Substitutions in a nanobody designed against 7,8-dihydroneopterin aldolase

The target is 7,8-dihydroneopterin aldolase from the PVC group of bacteria.

Target sequence: MHDTDRLELLGLEVACIIGDLPEERGREQRLLVDVSLTCDLTAAGASDALRDTVDYAALAAAIRAELRAARCQMIERAAECVARVCLDDPRVRSVRVRVEKQGAVPGLRAAAVTVTRQRGGGPA

Starting nanobody, numbered sequentially along the chain: EVQLVESGGGLVQAGGSLRLSCAASGSISSFYAVGWYRQAPGKQRVVVASITNKGSTWYSNSVKGRFTISRDNAKNTVYLQMNSLKPEDTAVYYCWLWGDGDDFYWGQGTQVTVSS

Backbone model:
Amino acid sequence: MHDTDRLELLGLEVACIIGDLPEERGREQRLLVDVSLTCDLTAAGASDALRDTVDYAALAAAIRAELRAARCQMIERAAECVARVCLDDPRVRSVRVRVEKQGAVPGLRAAAVTVTRQRGGGPA
Amino acid sequence: EVQLVESGGGLVQAGGSLRLSCAASGSISSFYAVGWYRQAPGKQRVVVASITNKGSTWYSNSVKGRFTISRDNAKNTVYLQMNSLKPEDTAVYYCWLWGDGDDFYWGQGTQVTVSS
């Protein structure tokens, strides 16, 4: 029997190029990223050792660097990029990614997408 | 204020090795992470490796087991040891540094070409 444990990175702010408008292609905007990973945390819980769990500090740094490098047009693409980075860690079985862009529409606080991806599942 | 200069690229046969270096200069008060990304001709930029100020590493699956990132704090230099190189590793490799706060810096890139 397998229990599914989760590790979450909440409120990761990334300054990056995002959007398809000409003025957006030269101006950094902030994305808010939330990530929920399913992974087996049994060994880390027993050992109290960092190497037995997903290293969330290293993962957060990789996510930030990926979004800044990718210069995505669509927040859907940004979410896919984050999911790929997470799934490259072999301990991650699945990931739910929420990406939020504020100020996308006048009068709307934010636009957000949520994607769920699993190892060997959906497209990258 | 922070400048990153990559070196160590070149032409190498498949199966060979290269070591890339990234020297950081300027006003570095603190940083969170440094790493490498690459861009192959006509392809998206992808991050391949990173290391945090506490030494935690992350690697893309495409390079895991073959590439090793390391840091020499005394020299403000980051290294990428690339072993068992494949033609698909051909790309311009760029160093990046995530500094204090939101500061993020990129280098100019160094070309790596892997021939069969």

Nothing here has been tested in the laboratory: the structures and all effects on binding are model predictions.

With the starting nanobody as the reference, what does A33P/T52S/F104Y do to its three CDR loops? Predicted binding is sharply reduced, and the model cannot place the variant reliably. In the reference, binder A33 in CDR1 only grazes target A61, T52 in CDR2 rests against target A58, and F104 in CDR3 lies on target R64, A65 and R68. Proline restricts the backbone, serine lacks threonine's methyl group, and tyrosine adds a hydroxyl to the ring. Any of these could be responsible.

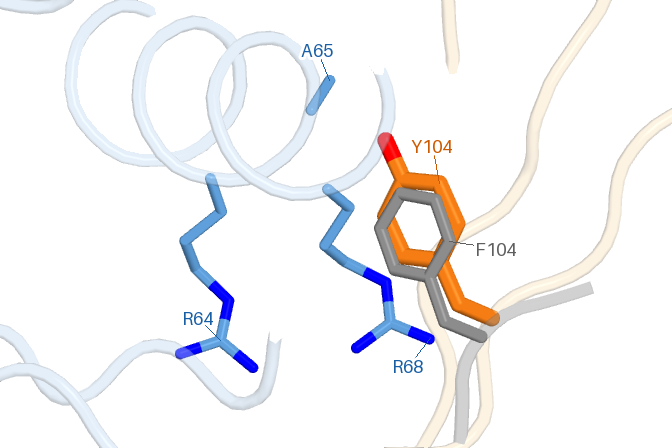
F104Y beside target R64, A65 and R68, with the old side chain in gray, the new one in orange and the target's residues in blue. These views use one predicted model apiece and draw its polar contacts as dashes; the text goes by what most predictions agree on, which may be fewer bonds.

How does S56Q/D102Y/F104W, spread over CDR2 and CDR3, compare with the reference? This step is predicted to be very damaging, and no dependable binding mode emerges. Binder S56 originally hydrogen-bonds to D55 in a target loop, and binder D102 forms a salt bridge with target R30. Glutamine moves the polar group farther out, tyrosine removes the charge, and tryptophan enlarges the ring at 104. Their separate effects cannot be untangled.

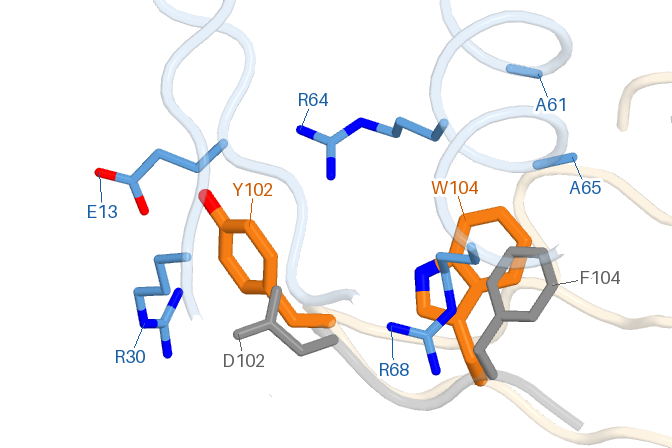
F104W and D102Y, shown with target residues including R30, R64, A65 and R68.

What happens when CDR3 carries F104A alone? The predicted effect is strongly negative, leaving the nanobody's placement uncertain. The phenylalanine covers target A65 and the flanking R64 and R68 on one face of a helix. Arginine has a hydrocarbon stem and a flat charged tip, both good partners for an aromatic ring. A methyl group cannot span such a patch, so the lost coverage probably explains the result.

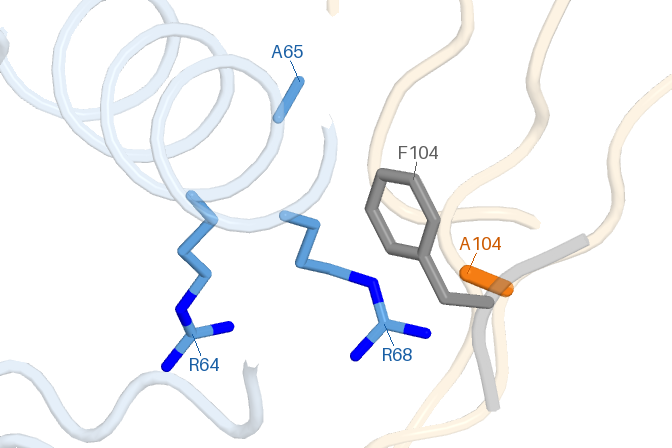
F104A next to target R64, A65 and R68.

What is the effect of S50R, at the start of CDR2? Predicted binding is greatly reduced, with no convincing arrangement of the two proteins. Binder S50 makes only light contact with target A58 and A62, a helical turn apart. These alanines offer no charge to complement an arginine, and its long side chain may not fit between the nanobody and the helix.

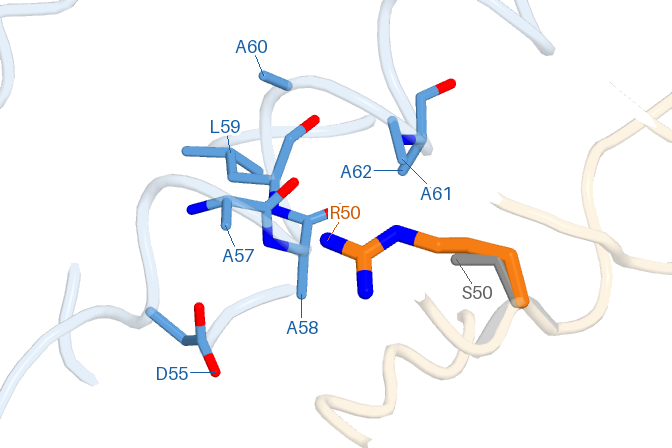
S50R laid onto the reference pose, beside target D55 and A57 through A62.

Suppose each CDR takes a substitution, with Y32T/T57M/F104Q: what follows? The combination is predicted to be highly damaging, and the model finds no trustworthy complex. Binder Y32 initially leans on target A61, while binder T57 just brushes target A58. Glutamine at 104 removes the ring over target R64, A65 and R68. That echoes F104A, although the other substitutions may contribute.

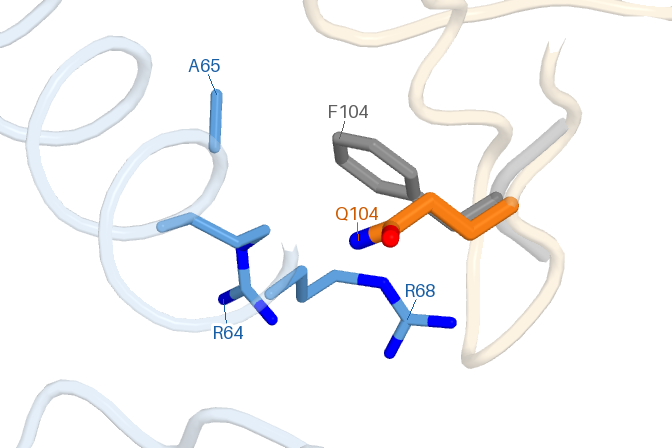
F104Q laid onto the reference pose, near target R64, A65 and R68.

What comes of S56G in CDR2? Predicted binding is improved, and this variant becomes the reference. The serine's hydrogen bond to target D55 disappears, and the glycine has only glancing contact with target D55 and A58. The contacts do not explain the gain. Glycine can adopt backbone angles that are awkward for other residues, which might let the loop settle more comfortably.

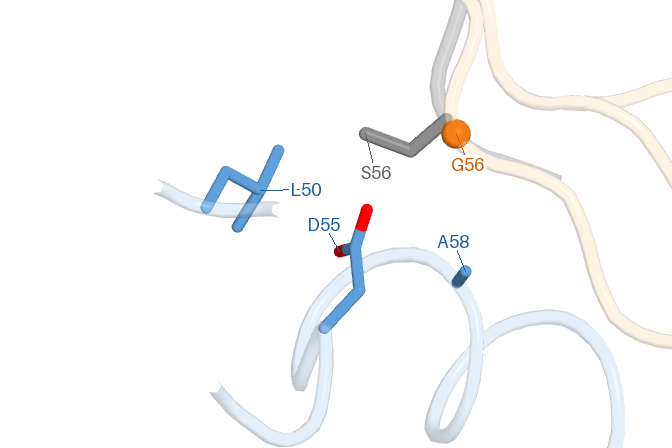
S56G with target L50, D55 and A58.

On this G56 background, how does T52A/W58Y/F104G fare in CDR2 and CDR3? Its predicted effect is severely negative, and the model settles on no clear placement. In the reference, binder W58 lies against target A62 and V85, which belong to different helices, and hydrogen-bonds to the V85 backbone. Tyrosine is smaller and holds its donor in a different place. Alanine also trims the binder side chain facing target A58, and glycine removes the ring at 104. Several contacts are at risk together, so no single substitution can be blamed.

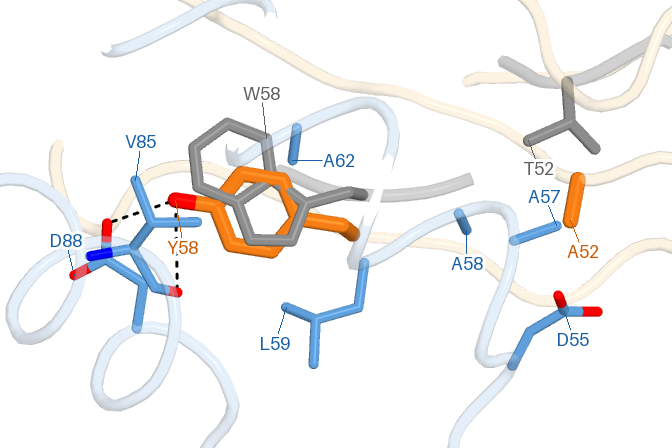
W58Y and T52A among target residues including A57, A58, A62, V85 and D88.

What does T52G do by itself in CDR2? Predicted binding is heavily reduced. The threonine sits against target A58, whereas glycine keeps no lasting contact with the target. Binder S50 gains a hydrogen bond to the backbone of target A58, but this does not compensate. Threonine's compact, branched side chain seems to supply a close fit to the alanine, and it may also steady the loop.

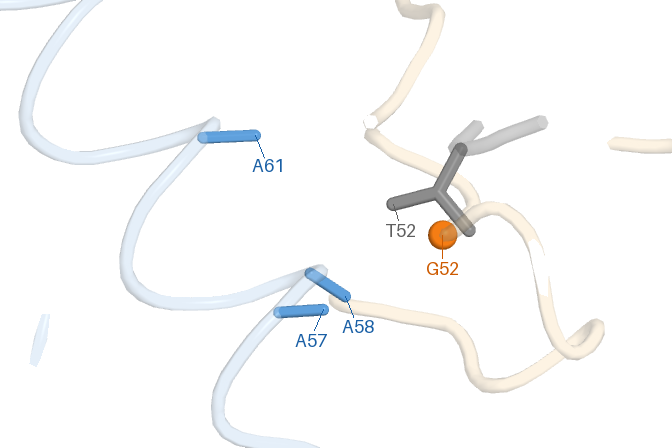
T52G near target A57, A58 and A61.

How does the model judge S50N, nearby in CDR2? The substitution is predicted to be advantageous and is carried forward with G56 in the new reference. Where serine only skims target A58 and A62, asparagine hydrogen-bonds to the A58 backbone and fits against A62. Alanine side chains cannot form hydrogen bonds, but their small size leaves the backbone accessible. Asparagine appears long enough to exploit this without arginine's bulk.

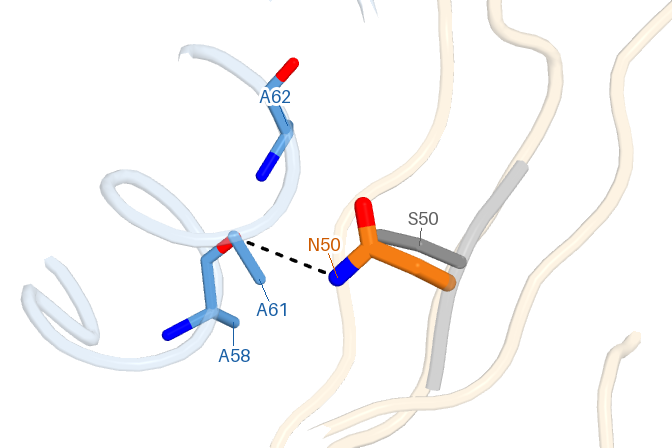
S50N facing target A58, A61 and A62.

With N50 in place, what is the result of T52Y? The predicted effect is markedly negative, and the position of the nanobody becomes doubtful. Binder T52 now nestles against both target A57 and A58. A tyrosine ring needs much more room and could disturb the way CDR2 meets the helix. Taken with T52G, this suggests a preference for a side chain of about threonine's size and shape.

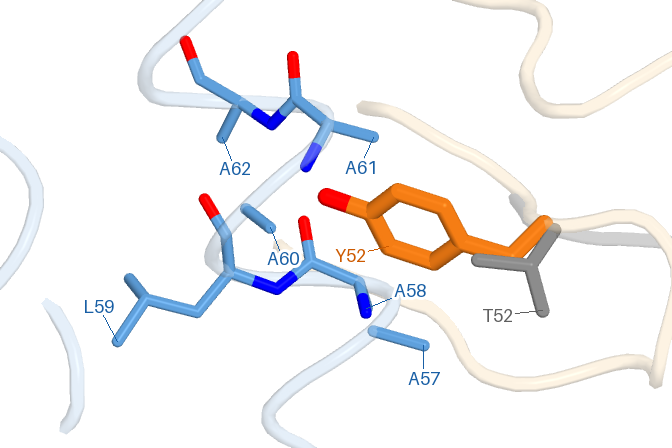
T52Y laid onto the reference pose, alongside target A57 through A62.

What about Y32N/D103R/F104W, in CDR1 and CDR3? Predicted binding is improved, and all three substitutions join N50 and G56 in the reference. Binder positions 32 and 103 have no persistent target contact on either side of this step. Binder F104 at this stage covers target A65 and R68, and the broader tryptophan reaches R64 as well. Binder D102 trades salt bridges with target R30 and R64 for one with R68. In the framework, Q44 gains a hydrogen bond to the backbone of target A70, while R45 comes near the similarly charged target R71.

The larger ring is a plausible contributor, but no variant isolates it, and reversing the charge at 103 could act indirectly. The step does show that F104W, also present in S56Q/D102Y/F104W, can be accommodated in a different setting.

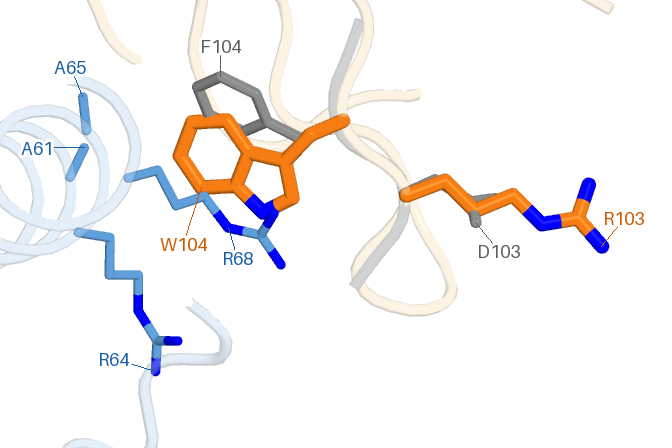
F104W and D103R with target A61, R64, A65 and R68.

How does N50T/T52Y/Y59R, all in CDR2, measure up to this reference? It is predicted to be very damaging. Binder N50 by now hydrogen-bonds to the backbone at both target A58 and A62, and the shorter threonine merely grazes them. Y52 still meets target A57 and A58, and binder position 59 stays at the fringe of target D88. Binder K64 loses its hydrogen bond to the target D88 backbone, and D102 its salt bridge to target R68. The loss of asparagine may matter, but T52Y is already unfavorable alone.

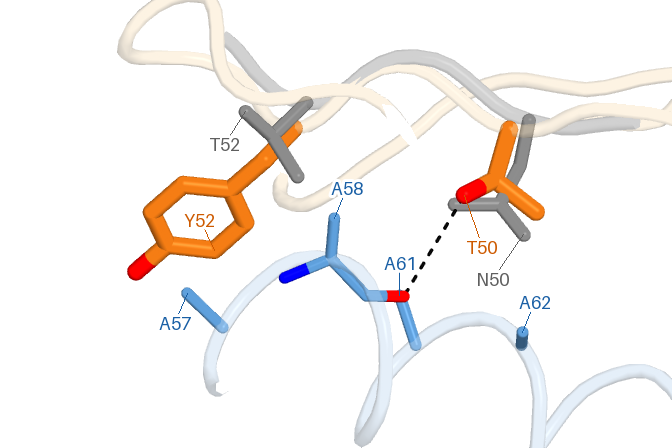
N50T and T52Y opposite target A57, A58, A61 and A62.

What follows from T52E/G56N/D102S, across CDR2 and CDR3? Predicted binding is drastically reduced, and the nanobody docks differently. Binder position 52 leaves target A57 and A58, with the glutamate lying on A61 and forming a salt bridge with R64. Position 56 moves from near target D55 and A58 to the edge of R68. S102 hydrogen-bonds to target E66 and R84 in place of the aspartate's salt bridge to R68. These new polar contacts belong to a poorer overall arrangement, whose cause cannot be assigned to one substitution.

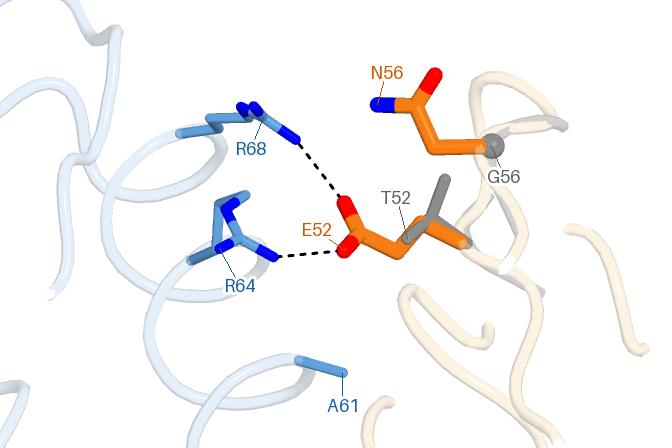
T52E and G56N near target A61, R64 and R68, with the old binder laid onto the new pose.

What does T52G do in a reference that contains N50 and W104? The predicted effect is negative, though less so than before. Contact between binder position 52 and target A57 and A58 vanishes, and N50 loses its hydrogen bond to the target A62 backbone. Binder K64 gains a contact with target P90, without making up the difference. The same direction in two backgrounds supports a real role for the threonine side chain in the model.

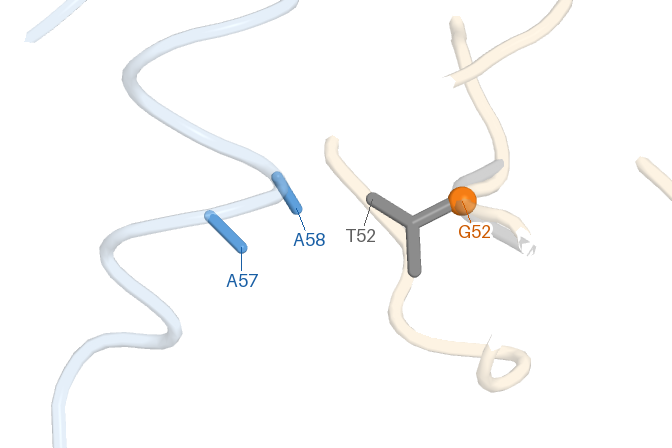
T52G beside target A57 and A58.

How does CDR2 respond to T57R? Predicted binding is essentially unchanged, and the reference keeps T57. Both side chains make only marginal contact with target D55 and A58, and the arginine forms no salt bridge with the aspartate. Binder N50 again loses its hydrogen bond to target A62, which suggests that this bond is dispensable on its own.

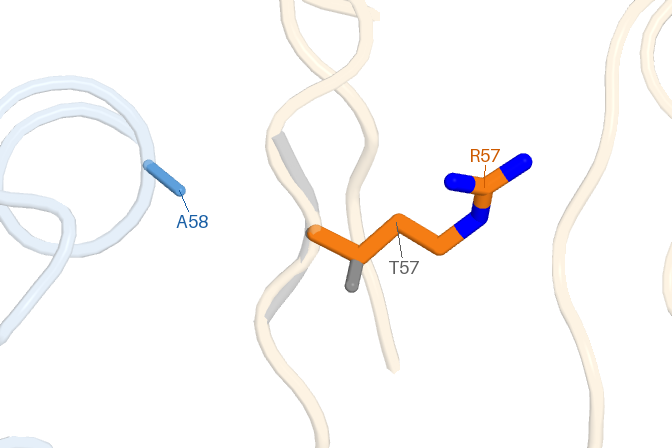
T57R near target A58.

What does N50H bring to CDR2? It is predicted to be severely damaging. Histidine keeps the hydrogen bond to the target A58 backbone, lacks the one to A62, and presses against A58, A61 and A62. Around it, binder T52 loses contact with target A57, and binder W58 gives up target A58 and its hydrogen bond to the V85 backbone while picking up D88. The rigid ring probably displaces its neighbors, so broader contact at one position costs fit elsewhere.

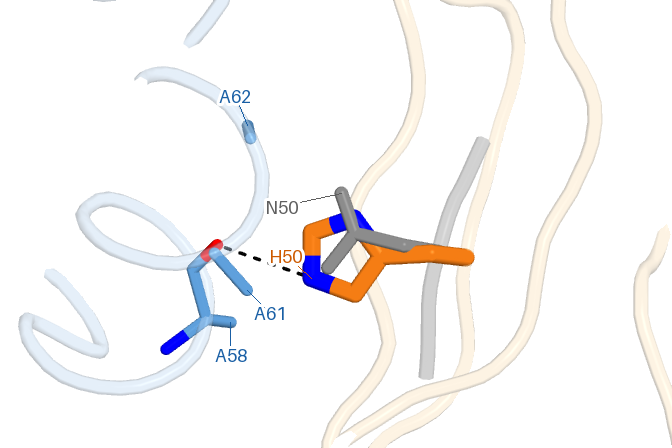
N50H against target A58, A61 and A62.

And what is the effect of W58L in CDR2? Predicted binding is reduced, and the reference stands. Leucine contacts target A58 and L59 but lacks tryptophan's reach to A62 and V85, and its side chain cannot donate the hydrogen bond to the V85 backbone. The framework contacts shift too. Binder R45 gains a salt bridge with target E66 and contact with A70, Q44 moves from target A70 to R84, and Y37 leaves target A69. Hydrophobicity alone seems insufficient at a position where tryptophan links two helices.

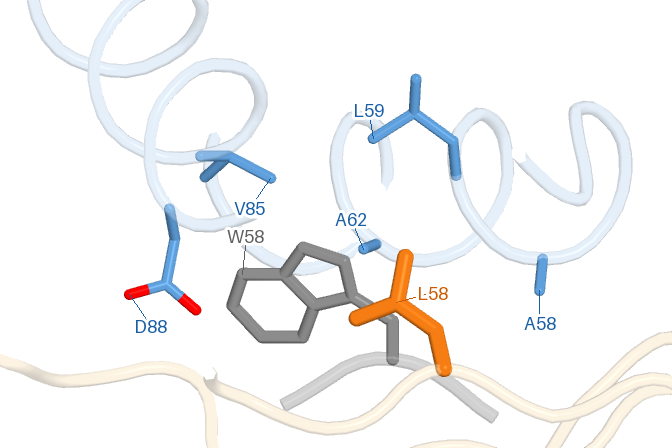
W58L with target A58, L59, A62, V85 and D88.

The best design overall carries Y32N/S50N/S56G/D103R/F104W. Its predicted binding is greatly improved over the start, and its interface is modelled with confidence.

Final nanobody: EVQLVESGGGLVQAGGSLRLSCAASGSISSFNAVGWYRQAPGKQRVVVANITNKGGTWYSNSVKGRFTISRDNAKNTVYLQMNSLKPEDTAVYYCWLWGDGDRWYWGQGTQVTVSS

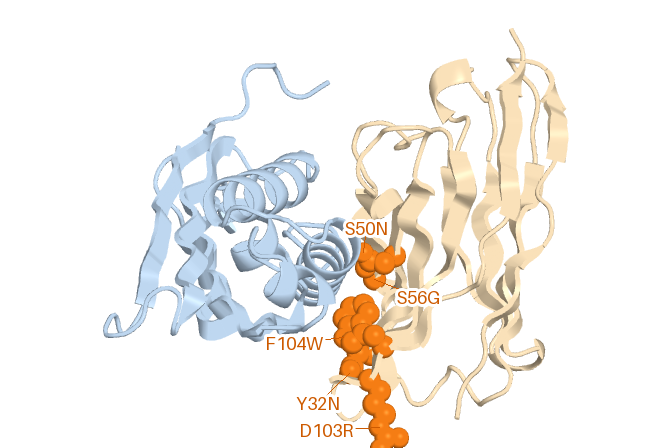
The final complex, with the target in pale blue, the binder in pale orange and the side chains that differ from the start as orange spheres.

The predictions favor a binder that fits closely along the target's alanine-rich helix from A57 to A70. In CDR2, they favor asparagine at 50 to reach the helix backbone, threonine at 52 against target A57 and A58, glycine at 56, and tryptophan at 58 to bridge target A62 and V85. In CDR3, they favor a large aromatic ring at 104 over target R64, A65 and R68, with tryptophan in the best design. Binder W96, W98 and W106 add aromatic cover, D102 pairs with target R68, framework Y37, Q44, R45 and V47 meet the far end of the helix, and N61 and K64 hold target D88. None of these supporting residues is tested alone.

The predictions disfavor arginine or histidine at binder position 50, glycine or tyrosine at 52, leucine at 58 and alanine at 104, while arginine is tolerated at 57. Across these steps, a side chain whose size suits the helix surface appears more valuable than an extra hydrogen bond or salt bridge gained by disturbing that fit.